Mutational analysis of a nanobody designed against a maleylpyruvate isomerase domain protein

The target was a maleylpyruvate isomerase N-terminal domain-containing protein from Micrococcales.

Target sequence: MTEHASQLCRQAQARLMHRVVQLTDKDIRSPSLLPDWTVGHVLTHLARNADAHSRRLSGALHGRDVPKYESGQEQRRNEIQEGSTRSAREIIADLNVSMSHLEEIFTQCTSSRVA

Starting nanobody sequence: QVQLVESGGGLVQAGGSLRLSCAVSGRSLSAYTMGWFRQAPGKEREFVATIRWSDGSTLYADSVKGRFTISRDTAKNMVFLQMNSLKIEDTALYYCAVINSGQTGNTPSEDYYYYWGQGTQVTVSS

In silico complex, binder last:
């Protein structure tokens, strides 16, 4: 990951969080553009994707092969379904933590490459 | 914004006991599974035990099962590790760690744990 890519990721994450922090419980329950998914499903999915990327990048930094089963399709589907039932506050906080952690890992990647 | 502070480490004779504590502050809704890991000199950090905050369910490494007990005090925001029947090979720097609540529960994989303390040294002498 380059320094430029890290900046683009931070900017994209900031734009997303700016738009989602105002969402209400009603908004979270609203249909998304994806069939059978609410806005809550979409946001929960983004959080779990960020977590999966963080694990893969952290593993690569330390020479580890992160097992696929920890992020298997059925397990991910269940996490998304269960996560979508939470309040807007809980879903937004979850997403913020996941994206902030990914940003932290990206920073470690760019710092390691620069050194 | 989760901060973790370990305490309770020290020097103890083989066969003895120690109780480690981890104070959790700066709480976020994402801090729901706690764990203990350890790192001996020259070795990779390894899983010891985890506890899920919500229901108290636990997972232990085989090497400590039956000797160590992880517990939580929800009123004090603390996690504990009671270590009994200590062996020389238990000598290590012990870390408290927290997983994001939106992920699956108890896991031995350190890559799930987002926040880590500074560690507390446990030294077991013969």
């Amino acid at each position: 990951m380059t320094e430029h890519a890290s900046q683009l990721c931070r900017q994209a994450q900031a734009r997303l969080m700016h738009r989602v922090v105002q969402l209400t419980d009603k908004d979270i329950r609203s249909p998304s553009l994806l069939p059978d998914w609410t806005v809550g499903h979409v946001l929960t999915h983004l959080a779990r994707n960020a977590d999966a990327h963080s694990r893969r990048l952290s593993g690569a930094l330390h020479g580890r092969d992160v097992p696929k089963y920890e992020s298997g399709q059925e397990q991910r589907r269940n996490e998304i379904q269960e996560g979508s039932t939470r309040s807007a506050r809980e879903i937004i906080a979850d997403l913020n933590v996941s994206m902030s952690h990914l940003e932290e890992i990206f920073t470690q990647c760019t710092s390691s490459r620069v050194a | 914004q989760v901060q973790l502070v370990e305490s309770g480490g020290g020097l103890v004779q083989a066969g003895g006991s120690l109780r480690l504590s981890c104070a959790v502050s700066g709480r976020s809704l994402s801090a729901y599974t706690m764990g203990w890991f350890r790192q001996a000199p020259g070795k990779e950090r390894e899983f010891v035990a985890t506890i899920r905050w919500s229901d108290g369910s636990t997972l232990y490494a085989d090497s400590v099962k039956g000797r160590f007990t992880i517990s939580r005090d929800t009123a004090k925001n603390m996690v504990f590790l009671q270590m009994n029947s200590l062996k020389i090979e238990d000598t290590a720097l012990y870390y408290c760690a927290v997983i994001n609540s939106g992920q699956t529960g108890n896991t031995p994989s350190e890559d799930y744990y987002y926040y880590w303390g500074q560690g507390t040294q446990v030294t077991v002498s013969s």

All structures and binding effects reported here were predicted by computation, and none was measured in an experiment.

The first trial changed the binder's Gln103 to Lys (residues are numbered sequentially along each chain, not by an antibody scheme). This CDR3 glutamine had packed against the target's Asp51 and hydrogen bonded to its Arg55. The variant ranked worse than the starting design. It could not be placed reliably on the target, so its contacts were unknown. A neutral amide can sit between an acid and a base, whereas lysine may have been repelled by Arg55.

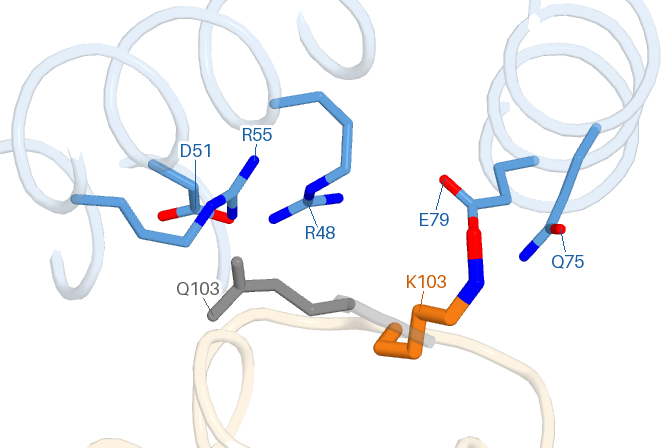
Gln103 to Lys beside the target's Asp51 and Arg55, with the old side chain in gray, the new one in orange and target residues in blue. The close-ups each come from a single predicted structure, whose polar contacts are dashed; the text goes by what most predictions agree on, which may be fewer bonds.

Trial 2 changed Gly102 to Trp in CDR3, where the glycine backbone had hydrogen bonded to the target's Arg48. This mutation was expected to hurt binding. No dependable model of the complex emerged. Glycine needs little room and allows backbone angles that other residues disfavor, and either property may have mattered here.

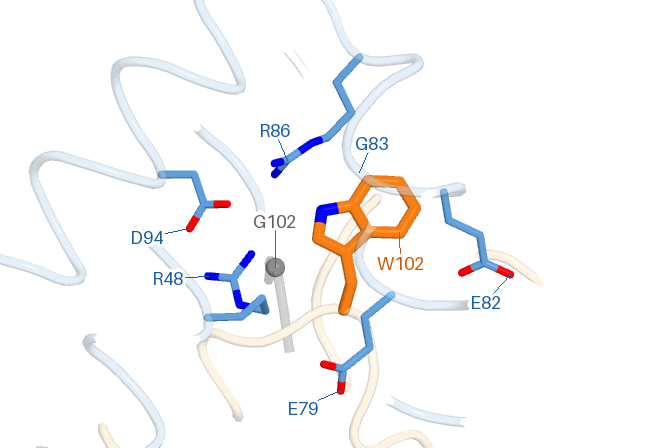
Gly102 to Trp, with the target's Arg48, Glu79, Arg86 and Asp94.

Trial 3 combined Ala31 to Leu in CDR1 with Thr107 to Arg and Asp111 to Ile in CDR3. Ala31 and Thr107 had made no consistent contact, while Asp111 had packed against the target's Arg55, hydrogen bonded to Ser58 and formed a salt bridge with Arg64. The ranking was essentially unchanged, and the starting design was kept. Leu31 lay against the target's Arg86, Arg107 formed a salt bridge with Glu79, and Ile111 rested on Arg55 and Val66. The binder's Gln103 and Tyr112 also gained hydrogen bonds to the target's Asp51 and Glu70, respectively. These gains may have offset the lost polar contacts of Asp111, but the individual effects could not be separated.

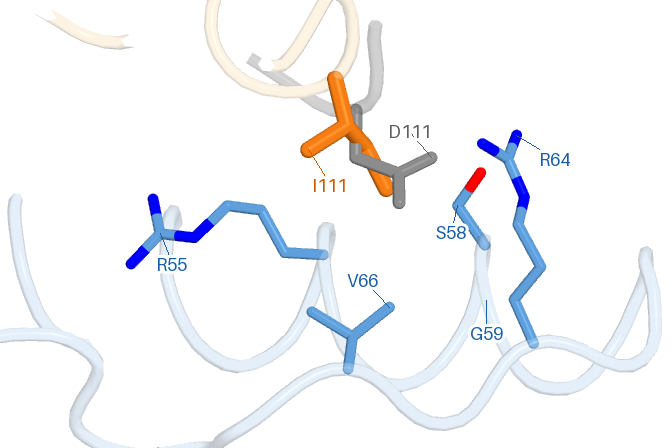
Asp111 to Ile, with the target's Arg55, Ser58, Arg64 and Val66.

In trial 4, the mutation was Tyr114 to Arg. The CDR3 tyrosine had hydrogen bonded to the target's Asp51 and packed against Val97 and His101. The arginine variant ranked worse. Its binding position was uncertain, but a flexible, charged side chain was plausibly a poor substitute for a flat ring over this partly nonpolar helical surface.

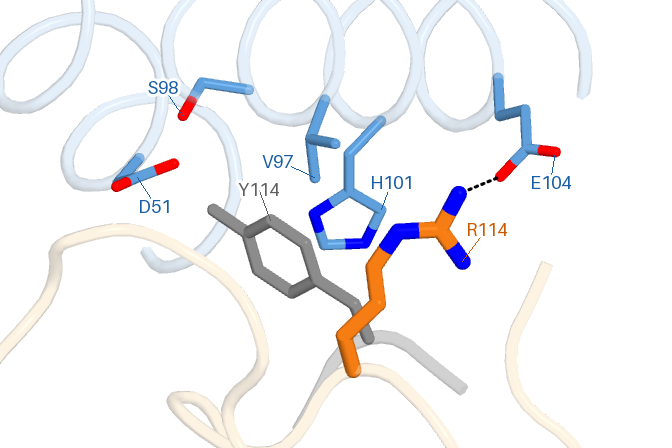
Tyr114 to Arg, with the target's Asp51, Val97 and His101.

Trial 5 tested Gly102 to Ala, adding only a methyl group to the residue whose backbone had bonded to the target's Arg48. The design ranked far worse. Again, the model gave no trustworthy placement. Since alanine fared even less well than tryptophan, the penalty did not follow size, which suggested that the loop depended on the backbone freedom of glycine.

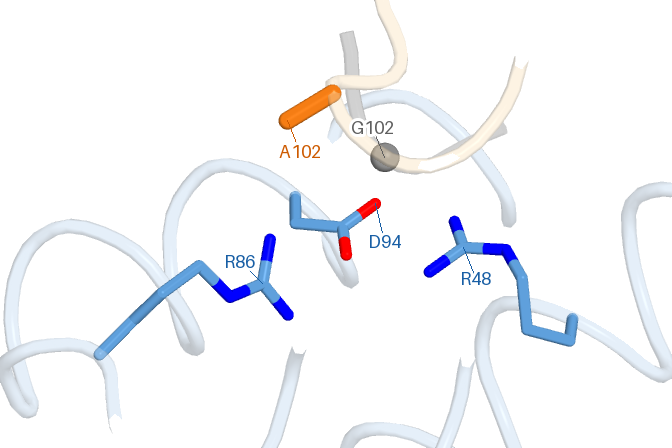
Gly102 to Ala, laid onto the earlier design's pose, with the target's Arg48, Arg86 and Asp94.

Trial 6 changed Gly102 to Ser, placing a small polar side chain at the same backbone contact with the target's Arg48. This was expected to hurt binding severely. The complex remained poorly defined. A hydroxyl group apparently offered no remedy, consistent with a need for glycine itself.

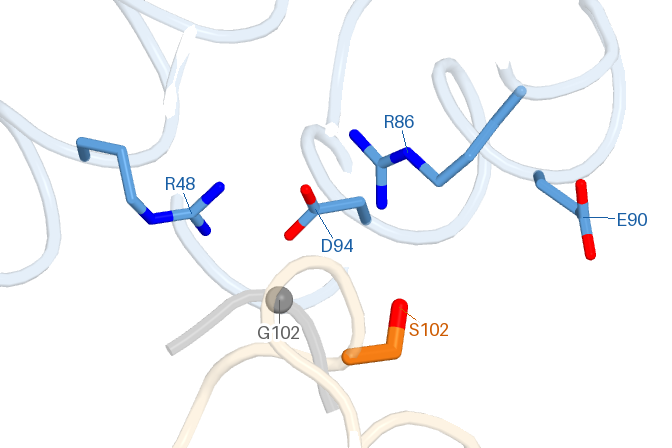
Gly102 to Ser, with the target's Arg48, Arg86, Glu90 and Asp94.

Trial 7 moved to CDR1 with Ser28 to Ile, at a residue that had no regular contact with the target. The variant ranked better and became the running best. Ile28 made no persistent contact either, but the binder's Leu29 now packed against the target's Asp94, and the backbone of its Ser30 hydrogen bonded to the target's Glu90. The benefit may therefore have been indirect, with the branched side chain settling CDR1 against the target helix.

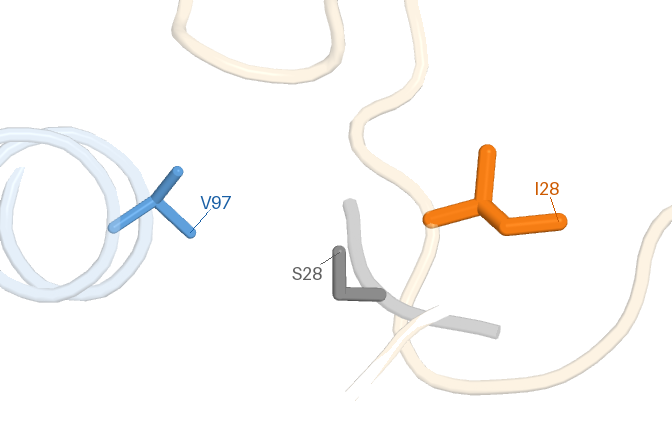
Ser28 to Ile, with the target's Val97.

Trial 8 changed Tyr32 to Phe, removing the hydroxyl from a CDR1 residue that had not consistently touched the target. The result ranked level with the running best and was not retained. Phe32 likewise stayed clear, and the binder's Leu29 lost contact with the target's Ala93. The hydroxyl appeared to contribute little in this pose.

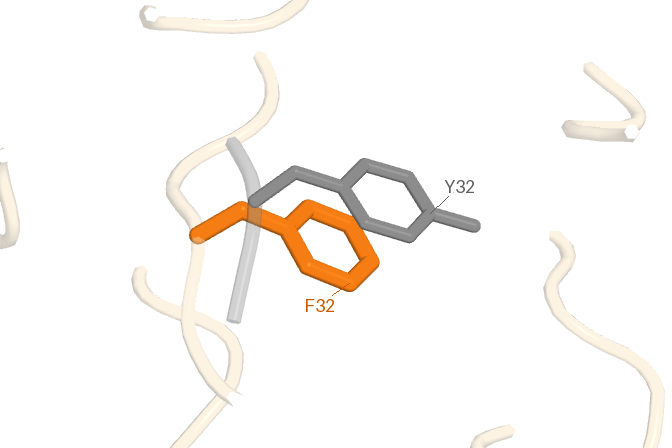
Tyr32 to Phe, with no target residue close enough to be drawn.

Trial 9 introduced Tyr115 to Phe in CDR3, where the tyrosine had only grazed the target's Val97. The mutation was expected neither to help nor to hurt, and was set aside. Phe115 packed against Val97, a natural nonpolar pairing, but the backbone bond from the binder's Ser30 to the target's Glu90 disappeared. The two changes may have canceled.

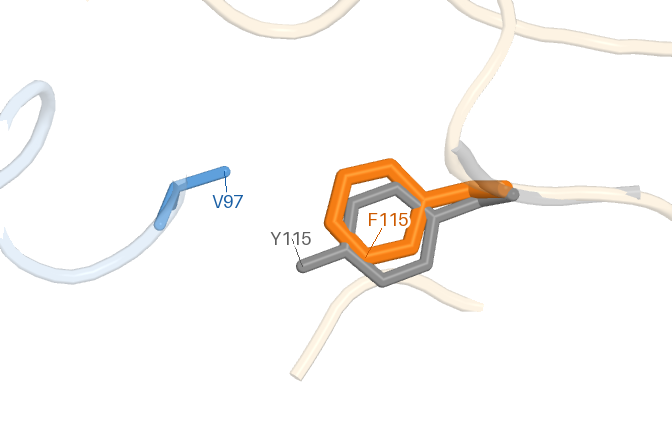
Tyr115 to Phe, with the target's Val97.

Trial 10 tested Tyr114 to His. In the running best, the tyrosine had bonded to the target's Asp51 and rested against His101. The ranking held about steady, so tyrosine stayed. His114 kept the contact with His101 but not the bond to Asp51, and the nanobody shifted. Its Arg27 gained a hydrogen bond to the target's Ser100, and its Leu29 and Asn100 packed against the target's Val97. Meanwhile, the binder's Gln103 lost the target's Asp51 and Arg55, and the Ser30 bond to Glu90 was broken. A ring at position 114 seemed to matter more than its hydrogen bond, although the shift complicated that inference.

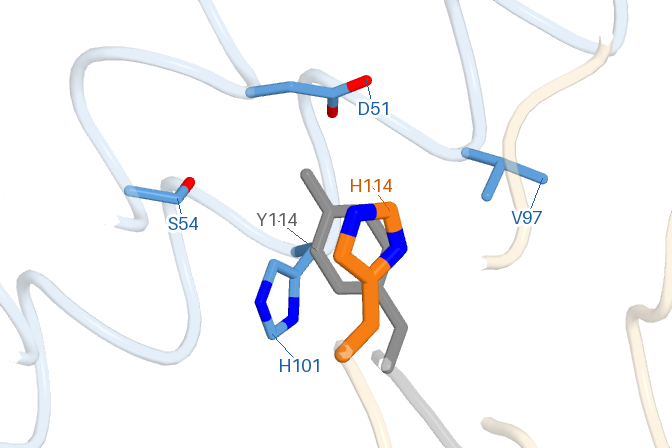
Tyr114 to His, with the target's Asp51, Val97 and His101.

In trial 11, the mutation was Ser101 to Lys. This CDR3 serine had lightly touched the target's Arg48, Asp51, Asp94 and Ser98. The lysine variant ranked far worse than the running best. No reliable binding arrangement was found. Despite the nearby acids, a long, positive side chain may have been too large for this enclosed position, or too close to Arg48.

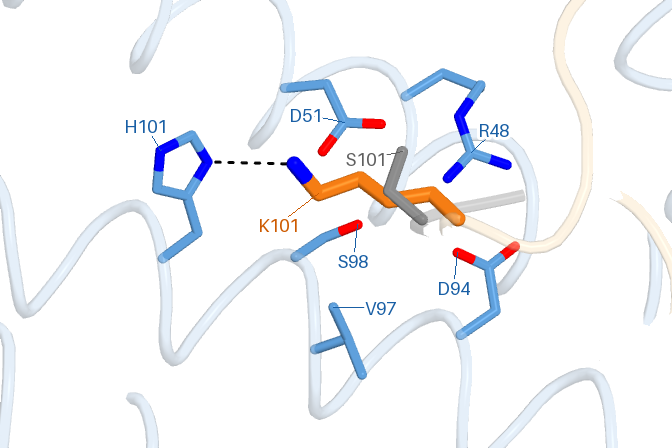
Ser101 to Lys, with the target's Arg48, Asp51, Asp94 and Ser98.

Trial 12 changed Ser57 to Asn in CDR2, at a position without sustained target contact. This design ranked far better and replaced the running best. Asn57 also stayed off the target, but the pose shifted. The binder's Ala31 now packed against the target's Ala93 and Val97, and its Tyr32 against Val97, while Leu29 and Ser30 gave up their contacts with the target's Ala93, Asp94 and Glu90. The new nonpolar packing may have contributed, but the contacts did not explain how the asparagine brought it about.

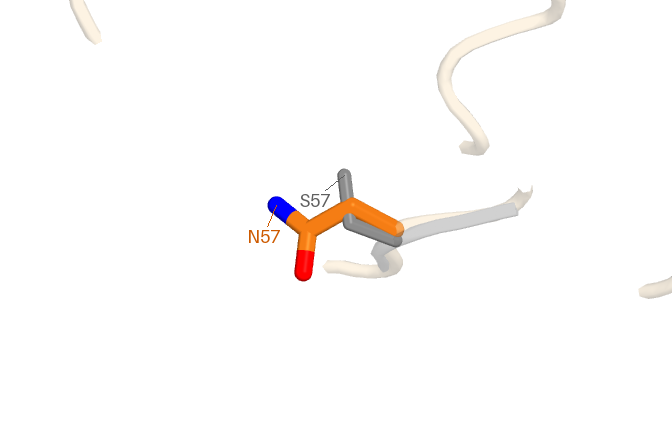
Ser57 to Asn, with the old binder laid onto the new pose and no target residue close enough to be drawn.

Trial 13 applied Tyr114 to Arg to the new running best, in which the tyrosine had bonded to the target's Asp51 and packed against Asp51, Val97 and His101. Here the variant ranked far worse. Arg114 lay against His101 and formed a salt bridge with the target's Glu104, and the pose moved. The binder's Ser101 gained hydrogen bonds to the target's Arg48 and Asp51, and its Thr104 a backbone bond to Glu79, but Ala31 and Tyr32 lost their hold on the target's Ala93 and Val97. The added polar contacts apparently could not replace the ring and the nonpolar packing.

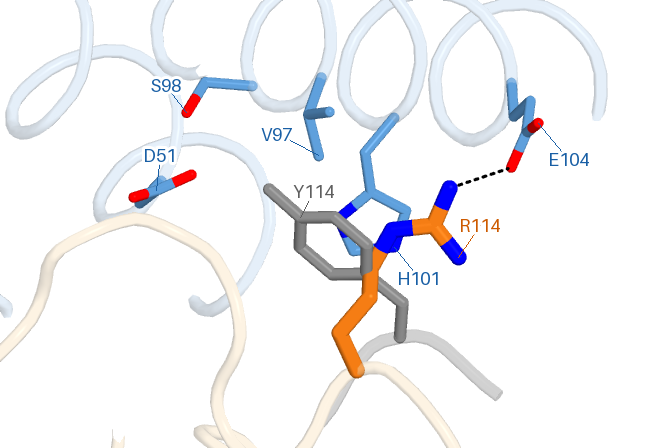
Tyr114 to Arg, with the target's Asp51, Val97, His101 and Glu104.

Trial 14 combined Met34 to Phe, Asp111 to Glu and Tyr114 to Trp. Met34, in CDR1, had made no stable target contact. Asp111 had packed against the target's Arg55 and Val66 and paired with Arg64, while Tyr114 had bonded to Asp51 and covered Val97 and His101. Together the mutations were expected to help, and all three were carried forward. Phe34 remained off the target, Glu111 only brushed Arg55, and Trp114 packed against Val97 and His101. The binder's Asn100 exchanged its hydrogen bonds to the target's Asp94 for bonds to Asp51 and Ser98. The binder's Thr104 gained a bond to Glu82, and its Gly102 lost the one to Arg48. The broad indole plausibly suited the Val97 and His101 surface, but no single mutation could be credited.

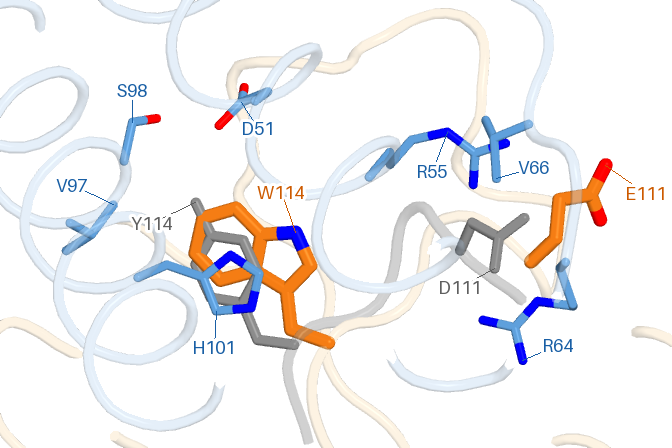
Tyr114 to Trp and Asp111 to Glu, with the target's Arg55, Arg64, Val97 and His101.

Trial 15 made three CDR3 mutations: Asn100 to Arg, Gln103 to Arg and Gly105 to His. Asn100 had bonded to the target's Asp51 and Ser98, Gln103 had packed against Asp51, and the Gly105 backbone had bonded to Glu79. The combination ranked far worse. Arg100 formed salt bridges with Asp51 and Glu79 but pressed against the target's like-charged Arg48. Arg103 and His105 made only glancing contacts around the target's Gln75. The binder's Trp114 gained packing on Asp51, while its Thr104 lost the bond to Glu82. Charge repulsion and lost hydrogen bonds were both possible causes, and neither was isolated.

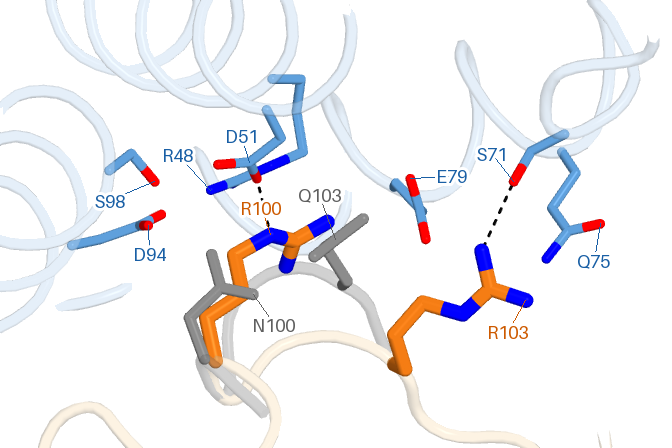
Asn100 to Arg and Gln103 to Arg, with the target's Arg48, Asp51, Gln75 and Glu79.

Trial 16 changed Gly102 to Arg. In the running best, the glycine had made only slight contact with the target's Arg48, Glu79, Arg86 and Asp94. A large loss in predicted binding followed. Arg102 packed against Arg48, Arg86 and Asp94, bringing its charge close to that of Arg86. The binder's Asn100 regained a bond to Asp94, but Thr104 and Gly105 lost theirs to the target's Glu82 and Glu79. As every replacement at position 102 ranked worse, a disturbed loop shape was the likely common cause, perhaps compounded here by repulsion.

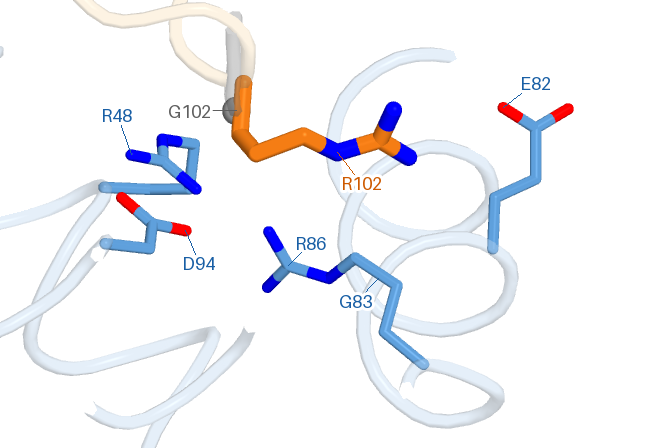
Gly102 to Arg, with the target's Arg48, Glu82, Arg86 and Asp94.

The best design overall came from trial 14 and carried Ser28 to Ile, Met34 to Phe, Ser57 to Asn, Asp111 to Glu and Tyr114 to Trp. It ranked far better than the starting design, and its interface was predicted with confidence.

Final nanobody sequence: QVQLVESGGGLVQAGGSLRLSCAVSGRILSAYTFGWFRQAPGKEREFVATIRWSDGNTLYADSVKGRFTISRDTAKNMVFLQMNSLKIEDTALYYCAVINSGQTGNTPSEEYYWYWGQGTQVTVSS

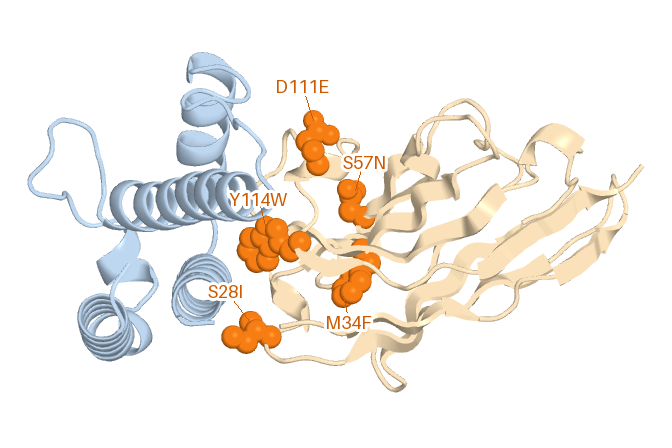
The whole final complex, with the target in pale blue, the binder in pale orange and the side chains that differ from the start as orange spheres.

For this target, the predictions favored nonpolar and aromatic side chains along the helix bearing Ala93, Val97 and His101. In the final model, the binder's Ile28, Ala31, Tyr32 and Trp114 converged on the target's Val97, and its Tyr115 packed against His101 and hydrogen bonded to Glu104. Position 114 suited a ring, whether tyrosine, histidine or tryptophan. Asn57 was favored despite lying outside the interface.

On the neighboring charged surface, the predictions favored compact, neutral CDR3 residues. The binder's Asn100 bonded to the target's Asp51 and Ser98, Gln103 packed against Asp51, and Thr104 and the Gly105 backbone bonded to Glu82 and Glu79, while Tyr112 rested on Arg55. The salt bridge from binder position 111 to the target's Arg64 appeared dispensable. The changes to avoid were any replacement of Gly102, arginine at position 114, and long, positive side chains at binder positions 100 to 103, where the target's acids lay among Arg48, Arg55 and Arg86.